# Side chains at the interface of a minibinder and a 2Fe-2S protein

The target is a bacterial 2Fe-2S iron-sulfur cluster binding domain-containing protein.

Target sequence: MRVAFRVNDTDEVVEVEPHEVLLDTLRQKLCLSGTKDACREGECGACTVLVDGRPVTSCLYATGLADGRNVETIEGIAEESSTLARALLERGGIQCGFCTPGIVMVLSALLRAVPTPSEEEVRRALAGNLCRCTGYAAIVAAALEAAASRQRS

Starting minibinder sequence: GPPPPTRRELHLAIVLLFAEDLIIKPERLKVYQDMYEDIREMPGTDDFLRKYVSYDKKTGKPELKNGLTMDEIVKKYEEWKNQ

A model of the two together, with the target as the first chain:
């Protein structure tokens, strides 16, 4: 099936089998390897991308459903997420780095919708993302710091 | 017999069924995009999927139970959503 969509502000057209998932299209056909291939069962959140600004586990999302939609990956939000990425790095929220792209995608979506999130809202947004390296305290603190910093500019 | 599908297998199965039906009924794209969002977020979704959807692990093929069609699934979804 033919899928025409936007990926990181670029118009893309791909030919996919109906059962092809978005994770594989992004990594294999579009060479966007920043989206991590992990559990493929939707449990870890490492494959999280944004579809029309909403977090989606790309390993459980048929590429055909993305037709006419806007997909964003870690590669496409680097400038927007720079304050968040810096806060994560400075607070020790990045260790192995494998979970980081999915977490950045989720938190970026949260900050777009809720510019001054509570700690509870941050923790709730991260419920689908596993990070065993850091615990969540550093990640939550980084998100709150990034939110406060963005409000001052 | 084989073990029943997991929650994740049923979620994958229904989105694959959406994509298959879009080959025949491309006008359903918005309907299936909206159903995807609701099925992921709403309580009771697992019970809905277990009732109507199966997944053959040997073939990797999603199937609808009891000879149901995708038209009937869309109707059953609307009934379930409005309860």
């Amino acid at each position: 099936m033919r899928v025409a969509f936007r990926v990181n502000d670029t118009d893309e057209v791909v030919e996919v089998e109906p059962h092809e998932v978005l994770l594989d299209t992004l990594r294999q056909k579009l060479c966007l390897s920043g989206t991590k291939d992990a559990c493929r069962e939707g449990e870890c959140g490492a494959c999280t991308v944004l579809v029309d600004g909403r977090p989606v586990t790309s390993c459980l999302y048929a590429t055909g459903l993305a037709d006419g939609r806007n997909v964003e990956t870690i590669e496409g939000i680097a400038e927007e997420s720079s304050t968040l990425a810096r806060a994560l790095l400075e607070r020790g929220g990045i260790q192995c780095g494998f979970c980081t792209p999915g977490i950045v995608m989720v938190l970026s979506a949260l900050l777009r919708a809720v510019p001054t999130p509570s700690e509870e809202e941050v923790r709730r947004a991260l419920a689908g993302n596993l990070c065993r390296c850091t615990g969540y305290a550093a990640i939550v603190a980084a998100a709150l710091e990034a939110a406060a910093s963005r409000q001052r500019s | 017999g084989p073990p029943p599908p997991t929650r994740r297998e049923l979620h994958l199965a229904i989105v694959l069924l959406f994509a298959e039906d879009l080959i025949i009924k491309p006008e359903r794209l918005k309907v299936y995009q909206d159903m995807y969002e609701d099925i992921r977020e709403m309580p009771g979704t697992d019970d809905f999927l277990r009732k109507y959807v199966s997944y053959d692990k040997k073939t990797g093929k999603p199937e609808l139970k009891n000879g149901l069609t995708m038209d009937e699934i869309v109707k059953k979804y609307e009934e379930w959503k409005n309860q």

All structures and binding effects here are computed estimates, which only experiments could confirm.

## The helices facing target H19, L60 and L65

The first mutant carries L16I, in the binder's first helix, where leucine rests against target H19. The substitution is predicted to make the binder bind worse. Isoleucine still touches target H19, but binder E20 and P62 both lose contact with it, while binder R8 gains a hydrogen bond to the backbone of target R40. Branching closer to the backbone may disturb the fit around the histidine. The starting design remains the parent sequence, the best so far and the base for the next mutant.

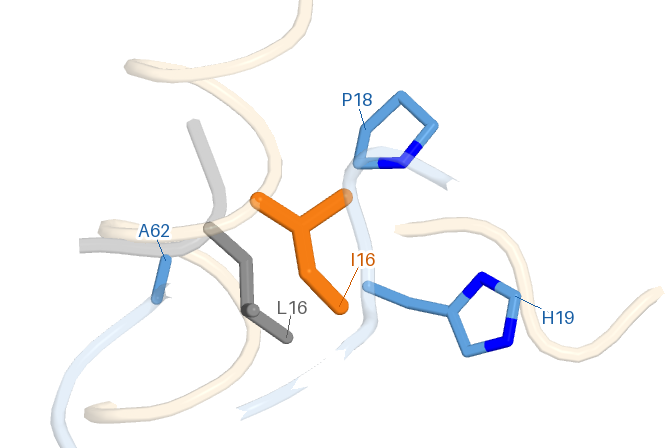
L16I beside target P18, H19 and A62, with the old side chain in gray, the new one in orange and target residues in blue. In every panel, a dashed line is a polar contact in that particular model; the description keeps to bonds found in a majority of the models.

In the second helix, Q33R replaces a glutamine that lies against target L65 and R69 and hydrogen bonds to R69 and the backbone of target L65 and D67. In the model, it severely impairs binding. No reliable pose emerges, plausibly because arginine is too long for those bonds and brings a positive charge up to target R69.

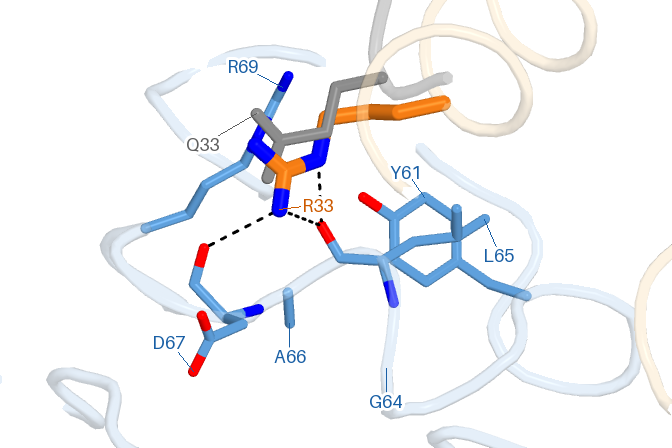
Q33R with target L65, D67, R69 and their neighbors.

L12V shortens a first-helix leucine that leans on target L60. Its predicted binding falls far below that of the parent sequence. The mutant cannot be placed with confidence, and valine may lack the reach for this hydrophobic contact.

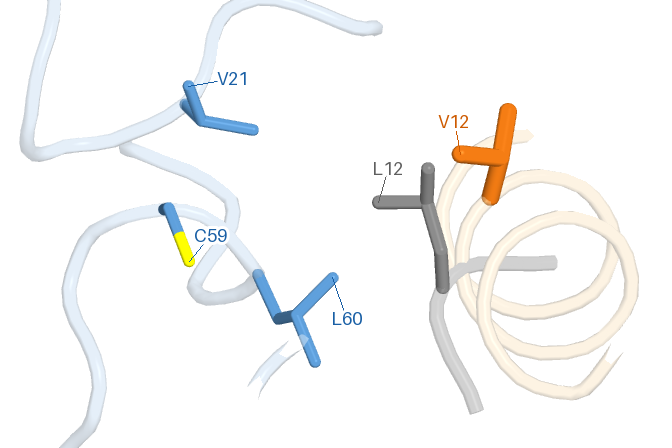
L12V near target V21, C59 and L60.

L12Y puts an aromatic ring at the same contact with target L60. With it, the modelled complex is weaker. The pose is uncertain, but a flat ring with a polar tip may be a poor match for the space leucine fills.

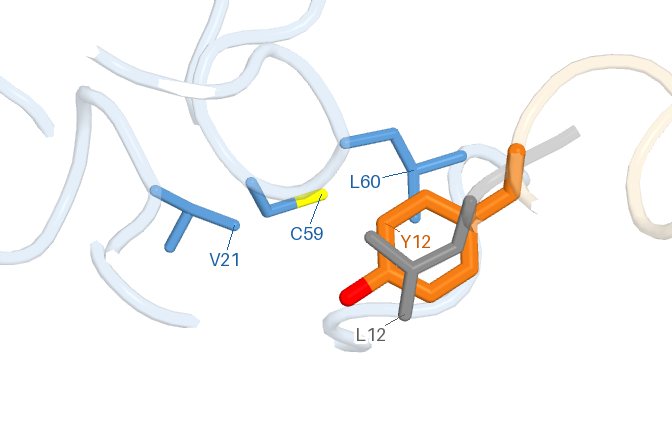
L12Y near target V21, C59 and L60.

## The fourth helix and the first helix's binding face

Y77F removes a hydroxyl in the fourth helix, from a tyrosine that has no lasting contact with the target. This is predicted to make the binder bind better. Phenylalanine has no lasting contact either, so the interface does not explain the gain, though an effect on the binder's own fold is possible. Y77F joins the parent sequence.

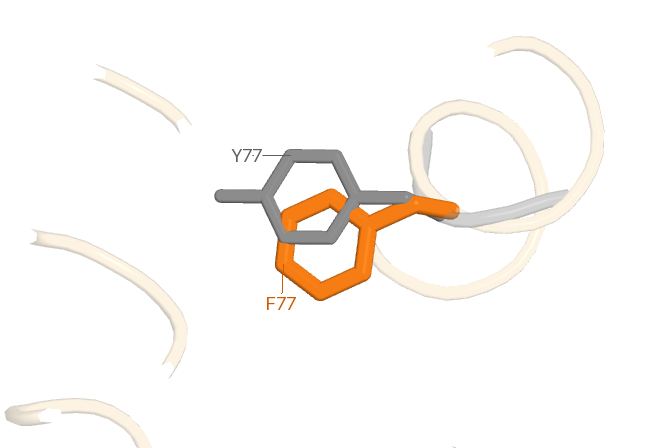
Y77F, with no target residue near enough to be drawn.

Back in the first helix, A19G deletes a methyl group that touches target P18. The substitution sharply impairs computed binding, and no dependable pose is found. Glycine probably costs both the small hydrophobic contact and some helix stability.

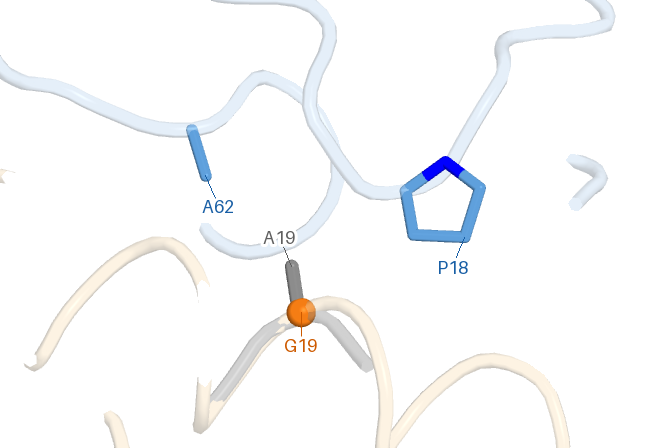
A19G laid onto the earlier design's pose, beside target P18 and A62.

L12W swaps the leucine against target L60 for the largest aromatic side chain. The prediction places it far below the parent sequence. Tryptophan reaches target V21 as well as L60, and binder D34 gains a salt bridge to target R69, but binder F18 and Y36 both come off target L65. The bulky ring seems to win local contact at the expense of packing elsewhere.

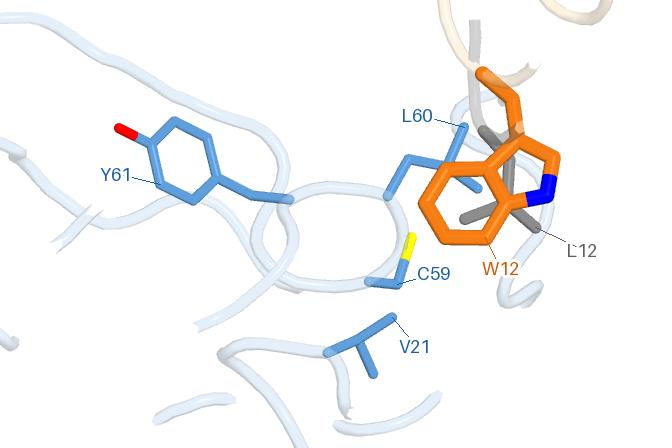
L12W with target V21, C59, L60 and Y61.

## Charged side chains on the second helix

R40F replaces a binder arginine that hydrogen bonds to the backbone of target P55. The predicted complex is about as tight as before. Phenylalanine gives up that bond and settles against target L60, so the new hydrophobic contact may offset the lost polar one. The parent sequence keeps arginine.

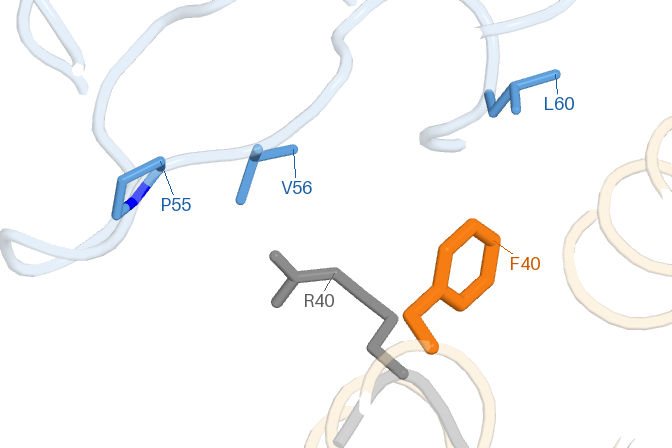
R40F beside target P55, V56 and L60.

E37A removes a glutamate that forms a salt bridge with target R69 in the parent sequence, and with target R54 in the starting design. The binder is predicted to bind far worse. There is no trustworthy pose to inspect, but a negative charge within reach of these arginines is likely important, and alanine cannot supply it.

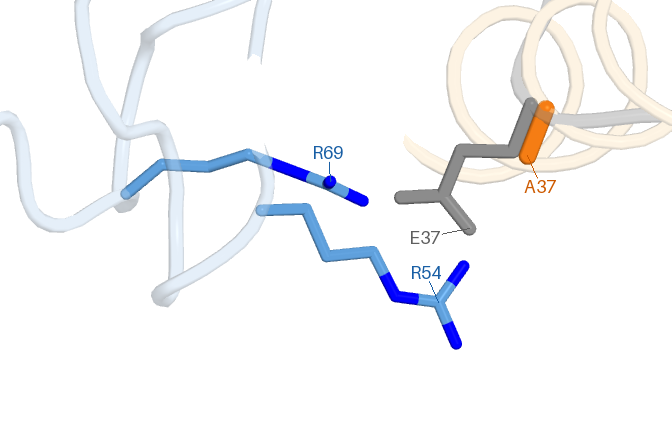
E37A laid onto the earlier design's pose, with target R54 and R69.

## The target loops bearing H19 and L60

P62N changes a proline in the binder's second strand that sits against target H19. It greatly impairs modelled binding. Asparagine makes no persistent target contact, and a new salt bridge from binder D34 to target R69 does not make up the difference. The proline ring may provide both a surface for the histidine and local rigidity.

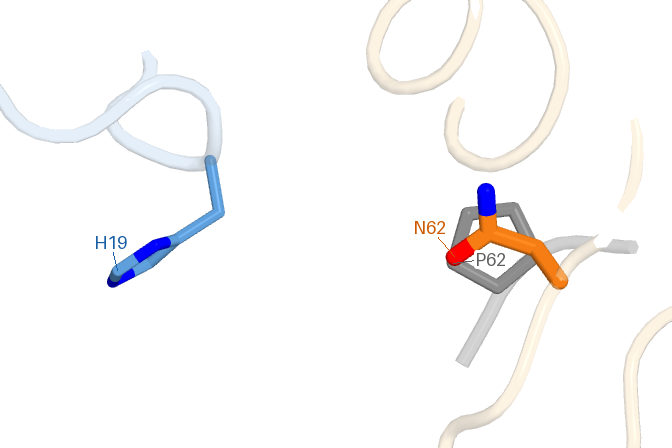
P62N next to target H19.

L16P puts proline into the first helix, in place of the leucine that also meets target H19. Its computed binding ranks far below the parent sequence. The position loses its hold on the target, and proline, which cannot donate a backbone hydrogen bond, probably distorts the helix too.

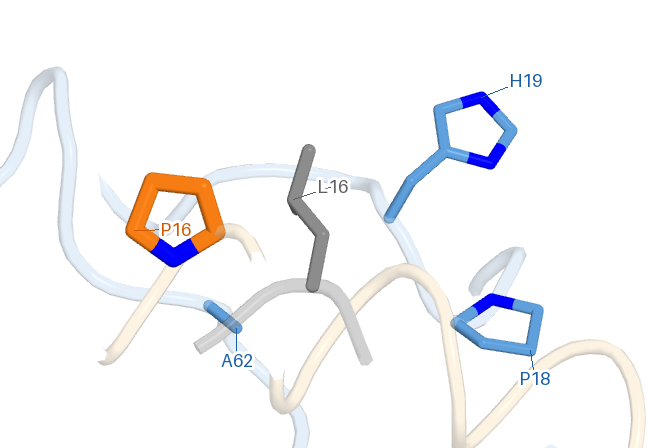
L16P with target P18, H19 and A62.

L12V returns, now alongside Y77F, again trimming the leucine that touches target L60. The complex is once more predicted to be much weaker, with no settled pose. Since valine, tyrosine and tryptophan all lose here, the site appears to depend on leucine's particular length and shape.

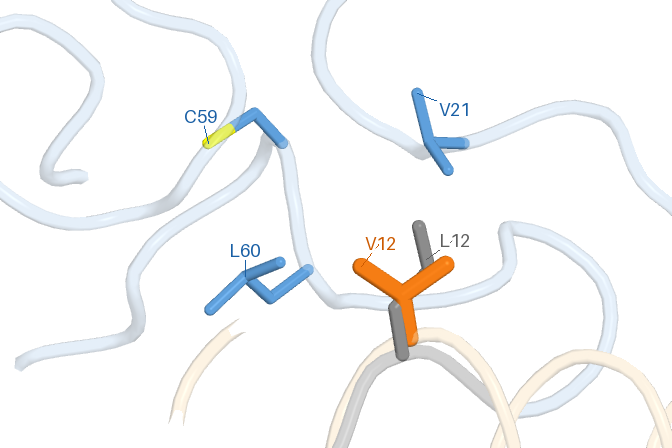
L12V laid onto the earlier design's pose, near target V21, C59 and L60.

## Helix contacts with target Y61, P18 and R54

Y36W enlarges a second-helix tyrosine that nestles against target Y61 and L65 and hydrogen bonds to the backbone of target L60. The binder is expected to bind far worse for it. The model finds no convincing placement, perhaps because tryptophan lacks the hydroxyl and is too broad for the space.

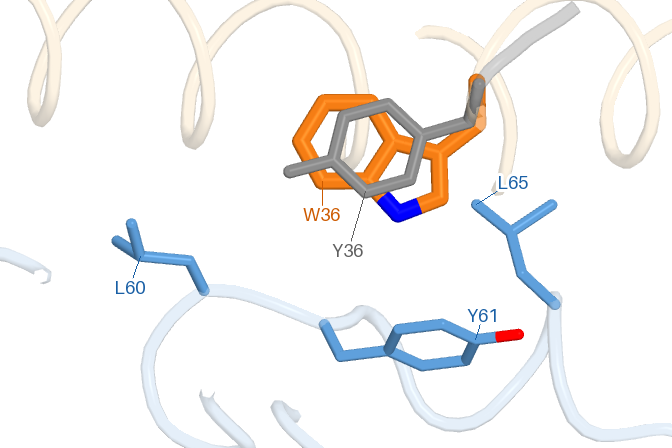
Y36W among target L60, Y61 and L65.

I23P replaces a first-helix isoleucine in contact with target P18. This substitution strongly impairs predicted binding and leaves the pose unresolved. Proline may both remove useful packing and strain this part of the helix.

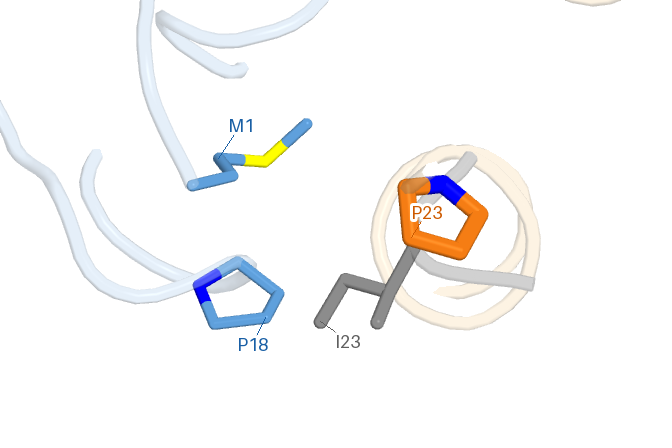
I23P laid onto the earlier design's pose, with target M1 and P18.

E41K reverses the charge of a second-helix glutamate that forms a salt bridge with target R54. The calculation puts it far below the parent sequence. No clear pose results, and the likely cause is that attraction to the arginine becomes repulsion.

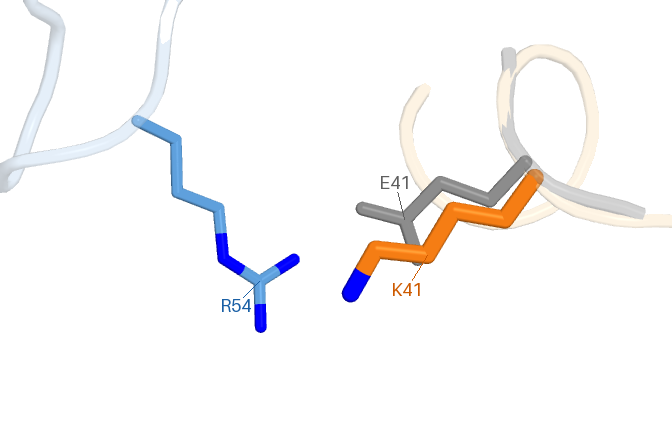
E41K laid onto the earlier design's pose, beside target R54.

## Around target L65 and A62

Y32L changes a second-helix tyrosine that only grazes target L65. The modelled complex is much weaker and has no reliable pose. So slight a contact does not explain the loss, although the ring might support the binder's own structure.

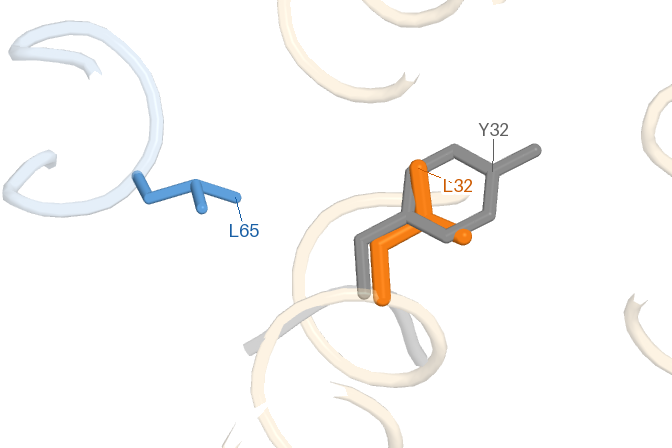
Y32L laid onto the earlier design's pose, near target L65.

F18L exchanges a first-helix phenylalanine that presses on target L65 for a smaller, aliphatic side chain. It is predicted to make the binder bind better. Leucine touches the same residue, so the contacts alone give no reason, but it may fit more comfortably there than the rigid ring. F18L joins Y77F in the parent sequence.

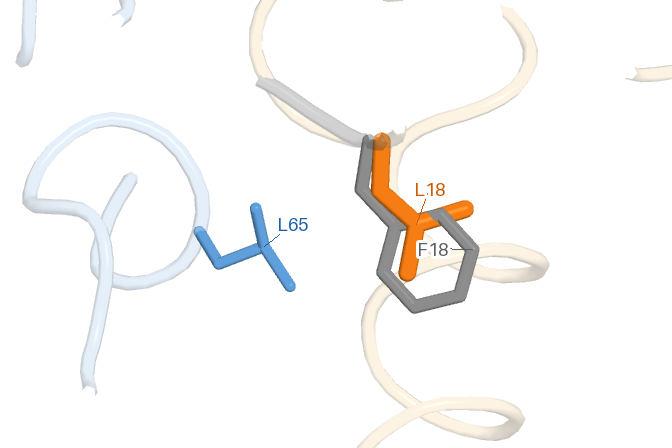
F18L beside target L65.

V15S puts a small polar residue in the first helix, where valine lies against target A62 and L65. The substitution improves computed binding. Serine hydrogen bonds to the backbone of target L60 and A62, while binder Q33 stops packing against target L65 but keeps its hydrogen bonds. Satisfying the loop's polar backbone is probably worth more than valine's hydrophobic contact. V15S is carried forward.

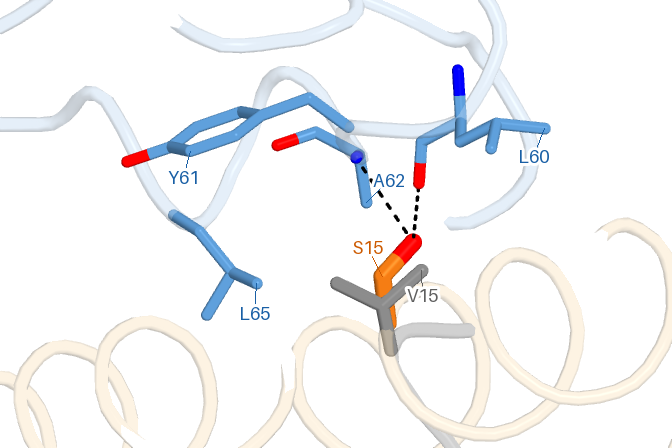
V15S with target L60, Y61, A62 and L65.

## The whole interface

The best design of the series combines V15S, F18L and Y77F. It is predicted to bind far better than the starting design, and its interface is modelled with confidence.

Final sequence: GPPPPTRRELHLAISLLLAEDLIIKPERLKVYQDMYEDIREMPGTDDFLRKYVSYDKKTGKPELKNGLTMDEIVKKFEEWKNQ

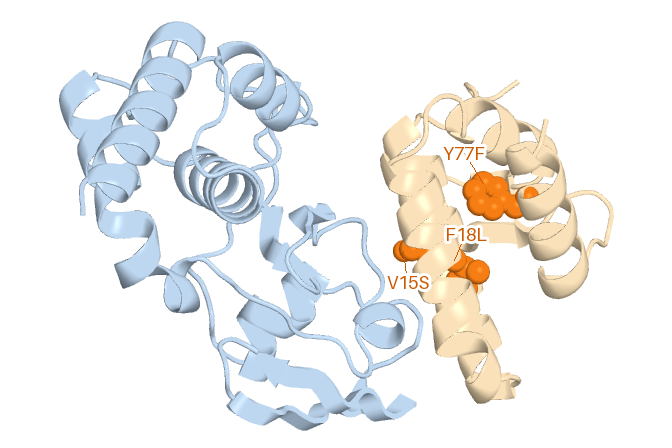
The final complex, with the target in pale blue, the binder in pale orange and the side chains changed by V15S, F18L and Y77F as orange spheres.

The predictions favor a binder that combines closely sized hydrophobic side chains with hydrogen bonds to the target's backbone. On the first helix, that means leucines at 12, 16 and 18, facing target L60, H19 and L65 respectively, and isoleucine at 23 against target P18. Among them, serine at 15 suits the backbone of target L60 and A62.

On the second helix, the models favor Q33 and Y36, which both pack against the target and bond to its backbone, along with acidic residues at 37 and 41 facing the target's arginines. Binder position 40 is more forgiving and takes arginine or phenylalanine about equally well. Binder Y32, P62 and F77 are also preferred to the alternatives tried, although none is a main contact in the final complex.

The predictions argue against valine or large aromatics at binder position 12, isoleucine at 16, tryptophan at 36, and glycine or proline at the first-helix sites tested. They also disfavor removing the negative charge at 37, or placing a positive one at 33 or 41, where it would face target R69 or R54.